# A minibinder for a Sphingomonas S4 domain protein

The target is an RNA-binding S4 domain-containing protein from an unclassified Sphingomonas: MRLDRYLHCIRLVKSRTLAQALIEGGHVRVDRKRVAKTSEDVRVGSIIALPLHGQVRVIEVLVLPLRRGPPAEARTCYAERIEPPQNANVSQQRLAD

The starting design is a 63-residue minibinder: MHFFKGMPESMKKEAAALADSMTEKEMLEYMRKYGKAARKSPEAFMFFNYVVAKFYFGDDLNQ

Predicted starting complex, target first:
Amino acid sequence: MRLDRYLHCIRLVKSRTLAQALIEGGHVRVDRKRVAKTSEDVRVGSIIALPLHGQVRVIEVLVLPLRRGPPAEARTCYAERIEPPQNANVSQQRLAD
Amino acid sequence: MHFFKGMPESMKKEAAALADSMTEKEMLEYMRKYGKAARKSPEAFMFFNYVVAKFYFGDDLNQ
Repeated sequence: MRLDRYLHCIRLVKSRTLAQALIEGGHVRVDRKRVAKTSEDVRVGSIIALPLHGQVRVIEVLVLPLRRGPPAEARTCYAERIEPPQNANVSQQRLAD
Repeated sequence: MHFFKGMPESMKKEAAALADSMTEKEMLEYMRKYGKAARKSPEAFMFFNYVVAKFYFGDDLNQ
């Protein structure tokens, strides 16, 4: 699945254009490799590292979604590997961008 | 981007050395084994997050 489509479908970014800008800016890594190609293929088990909203995010791909679904569906598609302290952010539920 | 400004430099050095010593298989086991335990204290959580971030971001972590 294309990296830019994946990031959009799982609701890490609000648009595919923003996903493409992040990737082309050289700030995204897949399995530790810096990626500039927005069509870079991602698969189940891929580890994606990127900066979002002033924070470092490291996620593992669990599911390749067929569509950009509601927030609850999107959260089942990946696992967060870096999380804030529990008392700082008790809920990991994300609202849509 | 300065994601770990409050972290002591000696702690960053130790965490980076640990990250640099691991294979990806070891890193995945580390995350699975210590992810919940690291939540016990702010220092342990910060150390854990830096290890994971250094492994996957490398030198870009200081950008």

The site on the target combines nonpolar strand residues (I47, A49, L50, P51, V56 and V58) with G54 and Q55. Beside them lie a basic loop carrying R29 and R32, and a second loop running from R81 to Q86. All structures and binding effects described here, however plausible, are computed rather than measured.

Each candidate is made from the best design so far, called the parent sequence, and is judged against it. Replacements are always in the binder.

## Helix 3 and the N-terminal loop

The first candidate, F57L, exchanges an aromatic ring in helix 3 for a branched aliphatic group. The starting design has no reliable placement on the target, so no contacts can be assigned to F57. With F57L, the binder is predicted to bind about as tightly as before. Its placement stays uncertain, and the parent sequence is kept.

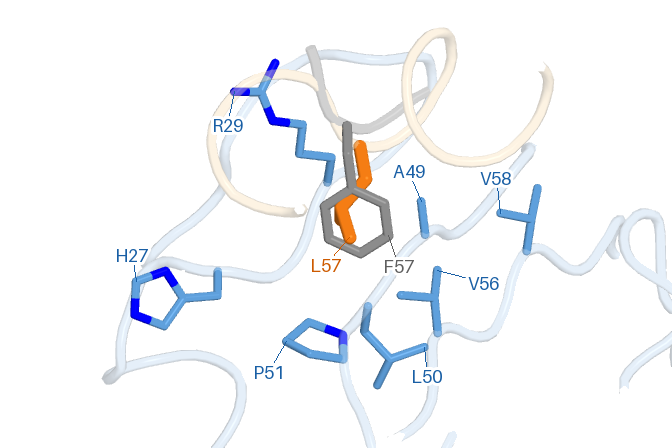
F57L is shown near target H27, R29, A49, L50 and V56, with the old side chain gray, the new one orange and target residues blue. Here and below, any dashes link polar atoms that lie close in one sampled model; a bond that most other predictions lack is treated as absent in the text.

V52F+F57L repeats that replacement and enlarges a helix 3 valine whose partners are equally unknown. The predicted effect on binding is a reduction. No dependable pose emerges to explain it, but since F57L alone is neutral, V52F is the likely cause.

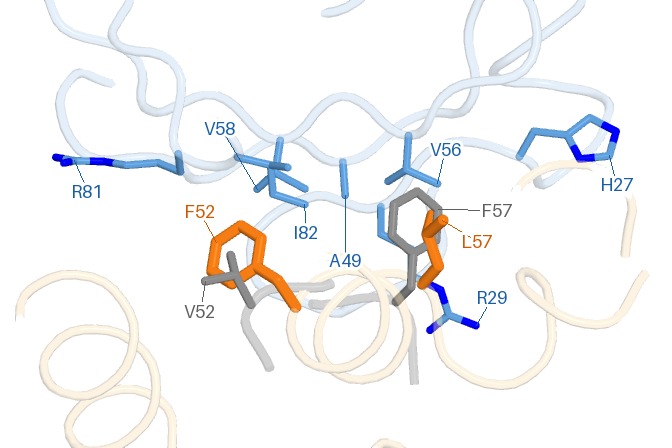
V52F+F57L is shown with target residues including R29, A49, V56, V58 and I82.

N49F puts a ring in place of a polar helix 3 amide, again without assignable contacts. When the binder is modified in this way, its predicted affinity falls. The complex remains too ill-defined to supply a reason.

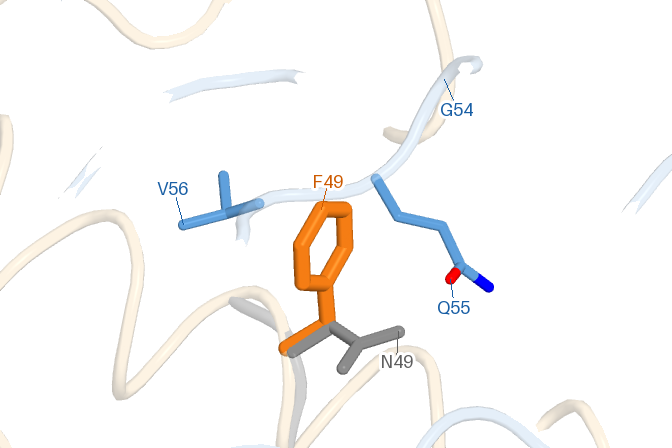
N49F is shown beside target G54, Q55 and V56, with the old binder laid onto the new pose.

A53F enlarges a small helix 3 residue whose contacts are also undefined. Against the target, this candidate is predicted to perform worse than the parent sequence. It too finds no settled position, so added hydrophobic bulk on this helix seems insufficient by itself.

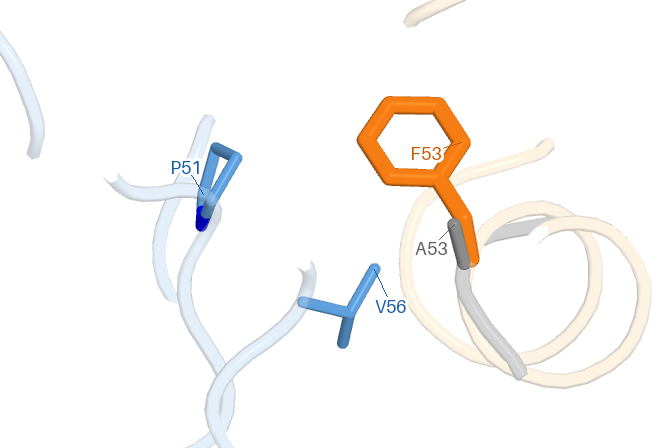
A53F is shown near target P51 and V56, with the old binder laid onto the new pose.

F3M substitutes a flexible thioether for a ring with no established partners in the N-terminal loop. Here is what F3M does in the model: it raises affinity greatly. The binder now adopts a well-defined pose, with M3 resting on target G54 and Q55. Methionine may conform to this surface more readily than a rigid ring can. F3M is carried forward.

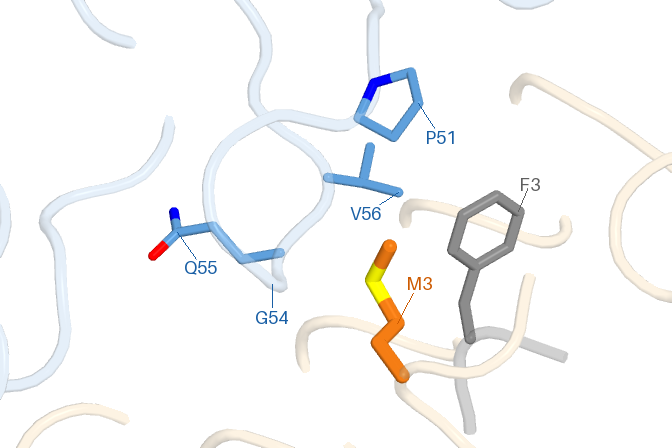
F3M is shown with target P51, G54, Q55 and V56, with the old binder laid onto the new pose.

## The strand surface and the basic loop

V52A+Y56W+D60G alters helix 3 and the loop after it. In the parent sequence, V52 touches target I82, and D60 forms a salt bridge with target R29. Binder Y56 lies against target R32, I47, A49 and V58 and makes a backbone hydrogen bond to R29. If tested, this candidate is expected to come out far behind the parent sequence. The defined pose disappears. Lost packing, a bulkier ring and a missing charge pair could each contribute, but their effects cannot be separated.

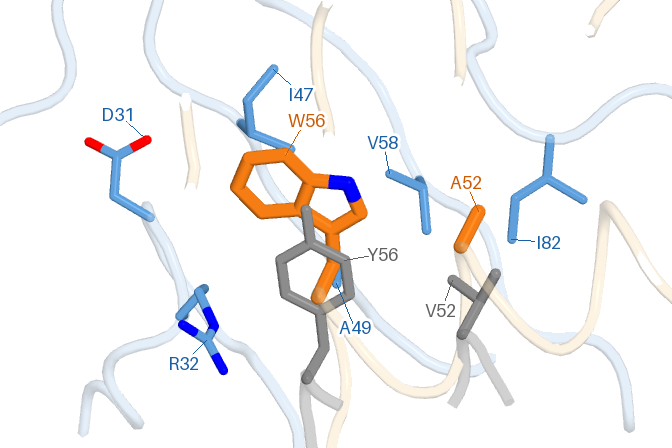
Y56W and V52A are shown with target D31, R32, I47, A49, V58 and I82.

In M3L+F45M+F57V, the original M3 touches target G54 and Q55, while F45 in helix 3 meets target Q55, I82 and P85. Binder F57 covers target H27, R29, A49, L50 and V56. With these replacements, the binder is predicted to bind far less tightly. The pose shifts: L3 moves to target V56, M45 moves to target E83 and Q86, and V57 makes only a backbone hydrogen bond to target R29. Valine is probably too small to cover the same patch, although no single replacement can be blamed.

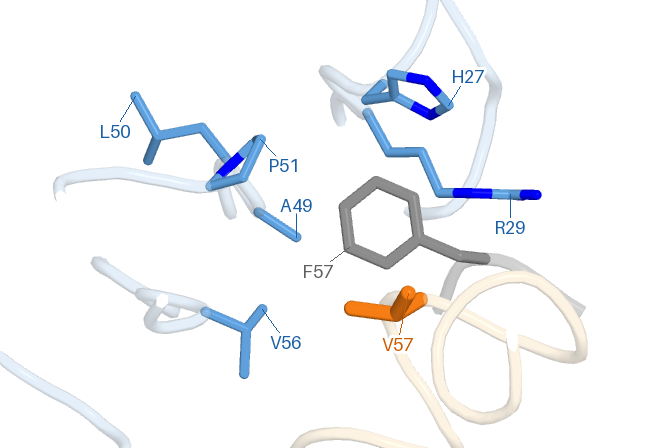
F57V is shown with target H27, R29, A49, L50, P51 and V56.

## Helix 2 and the target's R81–Q86 loop

E24N+M31R+F48V involves two helices. In helix 2, E24 rests against target R32, and M31 against target V58, R81 and I82; F48 reaches the same I82 from helix 3. The computed effect on binding is a large reduction. Binder R31 and V48 touch only target I82, N24 scarcely reaches target R32, and binder R39 loses its hydrogen bond to the target's P84 backbone. Placing a positive charge on a largely nonpolar patch beside target R81 is one plausible cost among several.

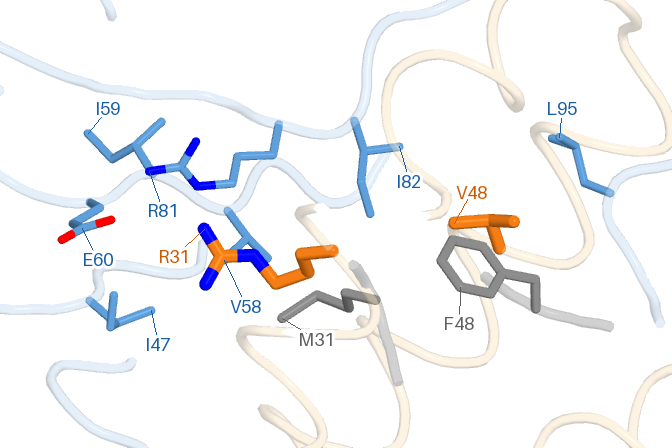
M31R and F48V are shown with target residues including I47, V58, R81 and I82.

R39Q shortens and neutralizes a helix 2 arginine that runs along target E83 to Q86 and hydrogen-bonds to the P84 backbone. With the binder so modified, its predicted affinity falls. Q39 bonds to the backbone of target E83 and P84, but the packing along the loop is gone. In this parent sequence, hydrogen bonding apparently does not make up for that loss.

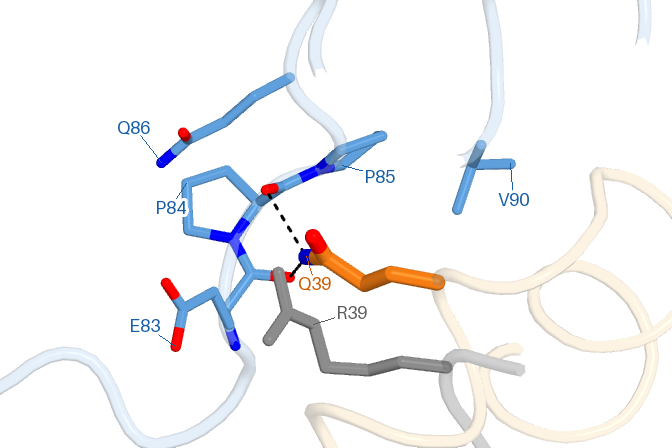
R39Q is shown with target E83, P84, P85, Q86 and V90.

L28F+K36R changes two helix 2 residues that have no persistent contact with the target. This candidate is predicted to perform better than the parent sequence. F28 settles on target I47, while R36 lies along target E83, P85 and Q86, forming a salt bridge to E83 and a hydrogen bond to the P84 backbone. R36 thus takes over much of the role of binder R39. Hydrogen bonds also appear from the backbone of binder M31 to that of target E83, and from binder N49 to the backbone of target G54. Either replacement may account for the gain, and both are carried forward.

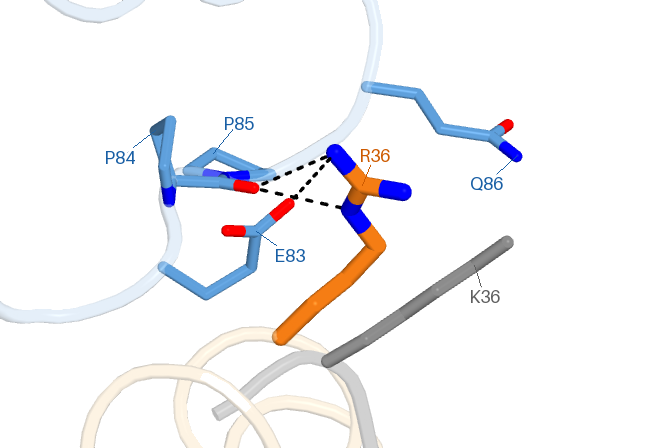
K36R is shown with target E83 to Q86, with the old binder laid onto the new pose.

F28Y adds a hydroxyl to the ring resting on target I47. What it does to this binder is lower the predicted affinity. Y28 leaves target I47 for R81, which suggests that the more polar ring is less suited to the isoleucine surface.

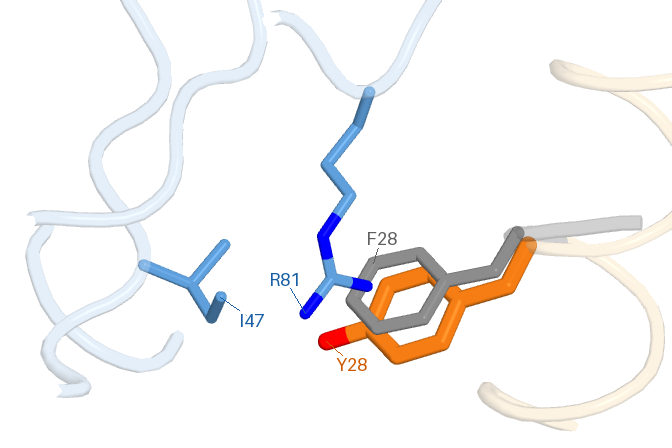
F28Y is shown with target I47 and R81.

K25E+Y34N+L61V alters two helix 2 positions and one in the C-terminal loop, none in steady contact with the target. If tested, it is expected to come out ahead of the parent sequence. The new residues make no lasting contacts either, although binder F28 now reaches target R81 as well as I47. The contacts do little to explain the gain, which may be indirect. All three replacements are carried forward.

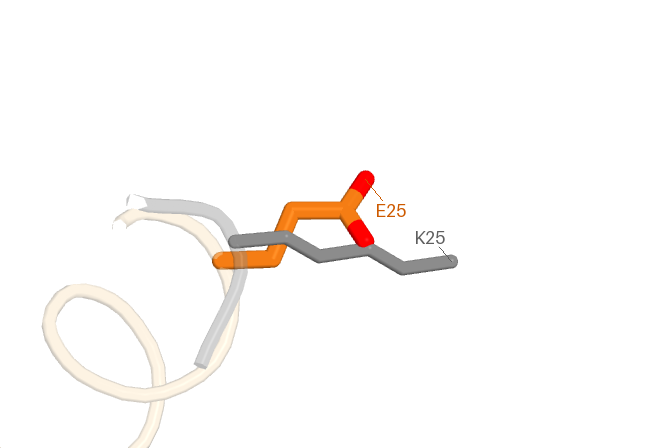
K25E is shown, with no target residue close enough to be drawn.

R39A truncates an arginine that by now touches only target P85. With R39A, the binder is predicted to bind about as tightly as before. Alanine still meets that proline, so the long charged side chain seems dispensable in this background, perhaps because binder R36 is present. The parent sequence retains R39.

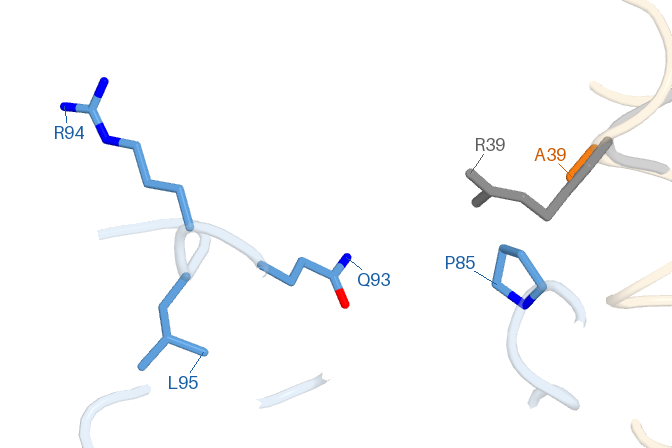
R39A is shown with target P85, Q93, R94 and L95.

## The central patch and its rim

F48L+Y56R+F57K replaces three aromatic residues of helix 3. F48 contacts target I82, and F57 covers target R29, A49, L50, P51 and V56. Y56 lies on target R32, A49 and V58, with its backbone bond to R29. The predicted effect on binding is a large reduction, and the binder no longer has a reliable placement. The new positive charges probably suit neither the nonpolar strands nor the neighbouring target arginines, though the smaller residue at position 48 may also matter.

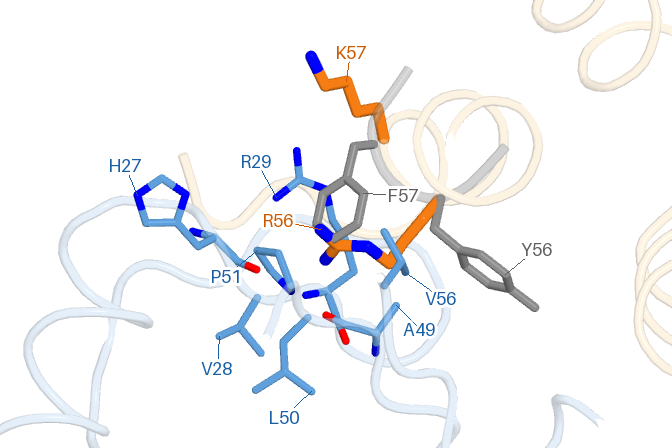
Y56R and F57K are laid onto the earlier design's pose, near target residues including R29, A49, L50, P51 and V56.

F45Y adds a hydroxyl to a ring that leans on target Q55. Through this modification, the binder's computed affinity falls. Y45 hydrogen-bonds to that glutamine instead of packing against it, and binder N49 loses its bond to the backbone of target G54. The new polar contact seems to cost more than it returns.

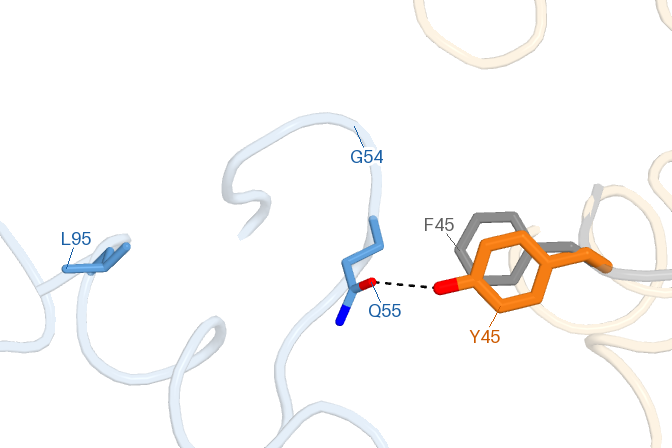
F45Y is shown with target G54, Q55 and L95.

R39K keeps the positive charge of the residue touching target P85. Against the target, the candidate is predicted to perform on par with the parent sequence, which stays unchanged. K39 only grazes target Q55, consistent with this position now contributing little.

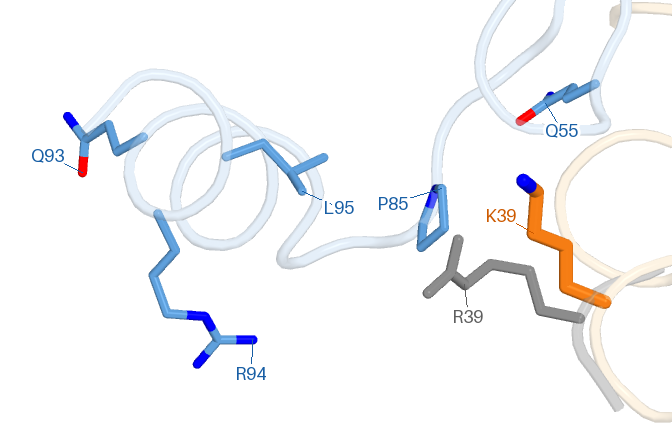
R39K is shown with target Q55, P85, Q93, R94 and L95.

G35Y+F48I enlarges a helix 2 glycine that just brushes target I82 and E83, and removes the helix 3 ring resting on I82. Here is what the pair does: it sharply lowers predicted affinity. I48 has no steady partner, and Y35 only skims target E83 and P85. Binder M31 loses both target V58 and its backbone bond to E83. Tyrosine may hold helix 2 away from the loop, or isoleucine may lack the necessary reach, or both.

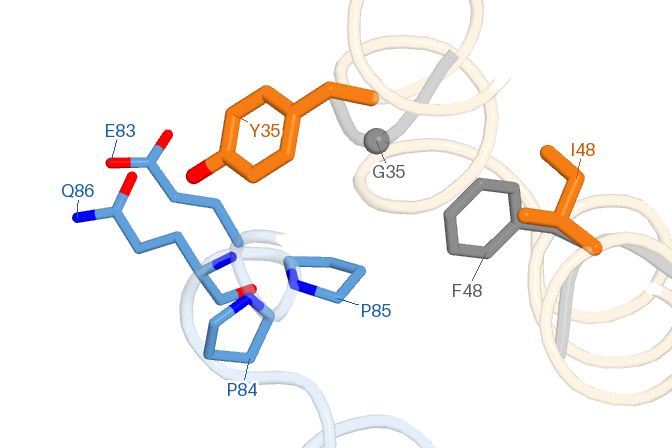
G35Y+F48I is shown with target E83 to Q86, with the old binder laid onto the new pose.

M3Q puts an amide of similar length where methionine touches target P51, G54 and Q55. If tested, it is expected to come out far behind the parent sequence. Q3 retains only target G54, and binder N49 loses its hydrogen bond to that glycine. Together with F3M, this suggests that position 3 needs both flexibility and nonpolar character.

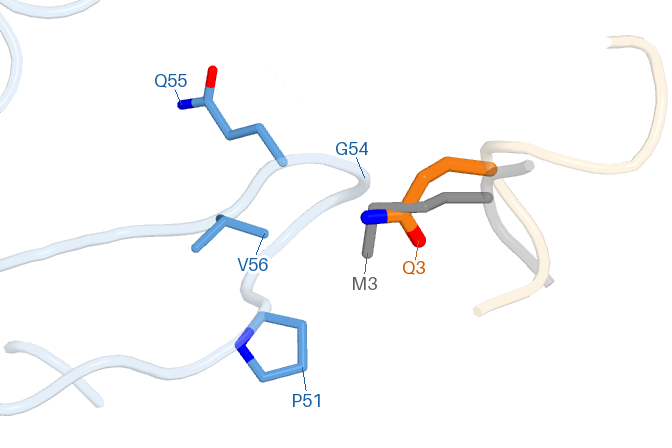
M3Q is shown with target P51, G54, Q55 and V56.

M31E+R39M changes the arginine on target P85 and the methionine that contacts target V58, R81 and I82 while pairing backbones with E83. With these replacements, the binder is predicted to bind far less tightly. E31 keeps target R81 and I82 but loses V58 and the backbone bond, and M39 makes no stable contact. Binder N49 loses its bonds to target G54 and V56, and binder V52 parts from V56. Since position 39 tolerates alanine and lysine, the charge at position 31 is the likelier cause, though it is not examined alone.

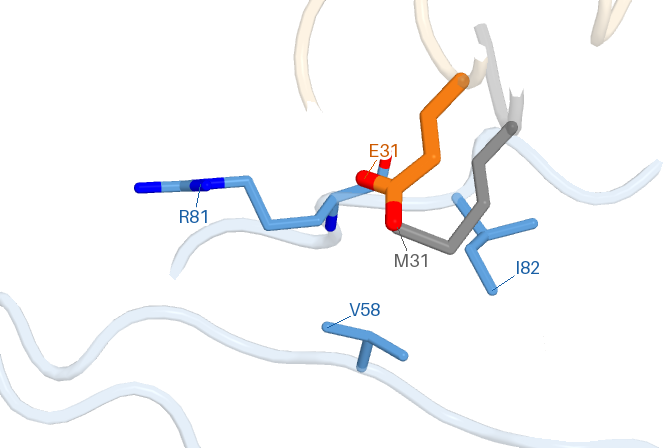
M31E is shown with target V58, R81 and I82.

## The interface as a whole

The best design, predicted to bind far better than the start, is F3M+K25E+L28F+Y34N+K36R+L61V: MHMFKGMPESMKKEAAALADSMTEEEMFEYMRKNGRAARKSPEAFMFFNYVVAKFYFGDDVNQ

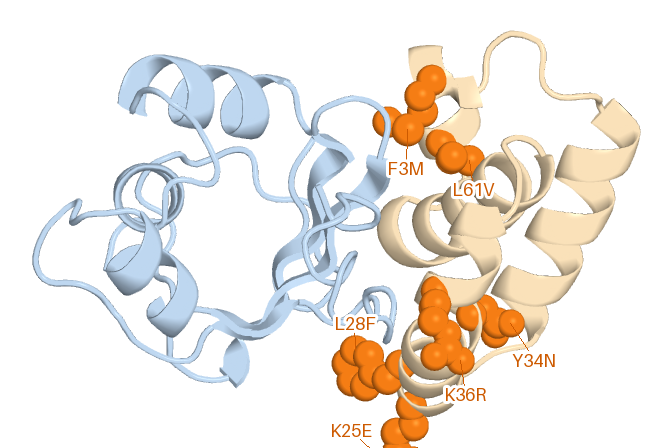
The final complex is shown with the target pale blue, the binder pale orange and the side chains that differ from the start as orange spheres.

The predictions favor a binder that covers the target's nonpolar strands with aromatic Y56 and F57, supported by V52, and meets target I82 with F48 and M31. Most of that evidence comes from combined replacements. Single replacements speak more directly: methionine is strongly preferred at position 3, against target P51, G54 and Q55, and phenylalanine is preferred to tyrosine at positions 28 and 45.

Polar contacts complete the favored interface. Binder N49 bonds to the backbone of target G54 and V56, D60 pairs with target R29, and the M31 backbone bonds to that of target E83. Binder R36 lies along the same target loop, although in the final model it retains only its contact with Q86. In this setting, position 39 accepts alanine or lysine.

The predictions disfavor designs that put charge at binder positions 31, 56 or 57, shrink F48, enlarge G35, or make position 3 polar. Where a nonpolar side chain already fits this target, they favor keeping that fit over trading it for a new hydrogen bond.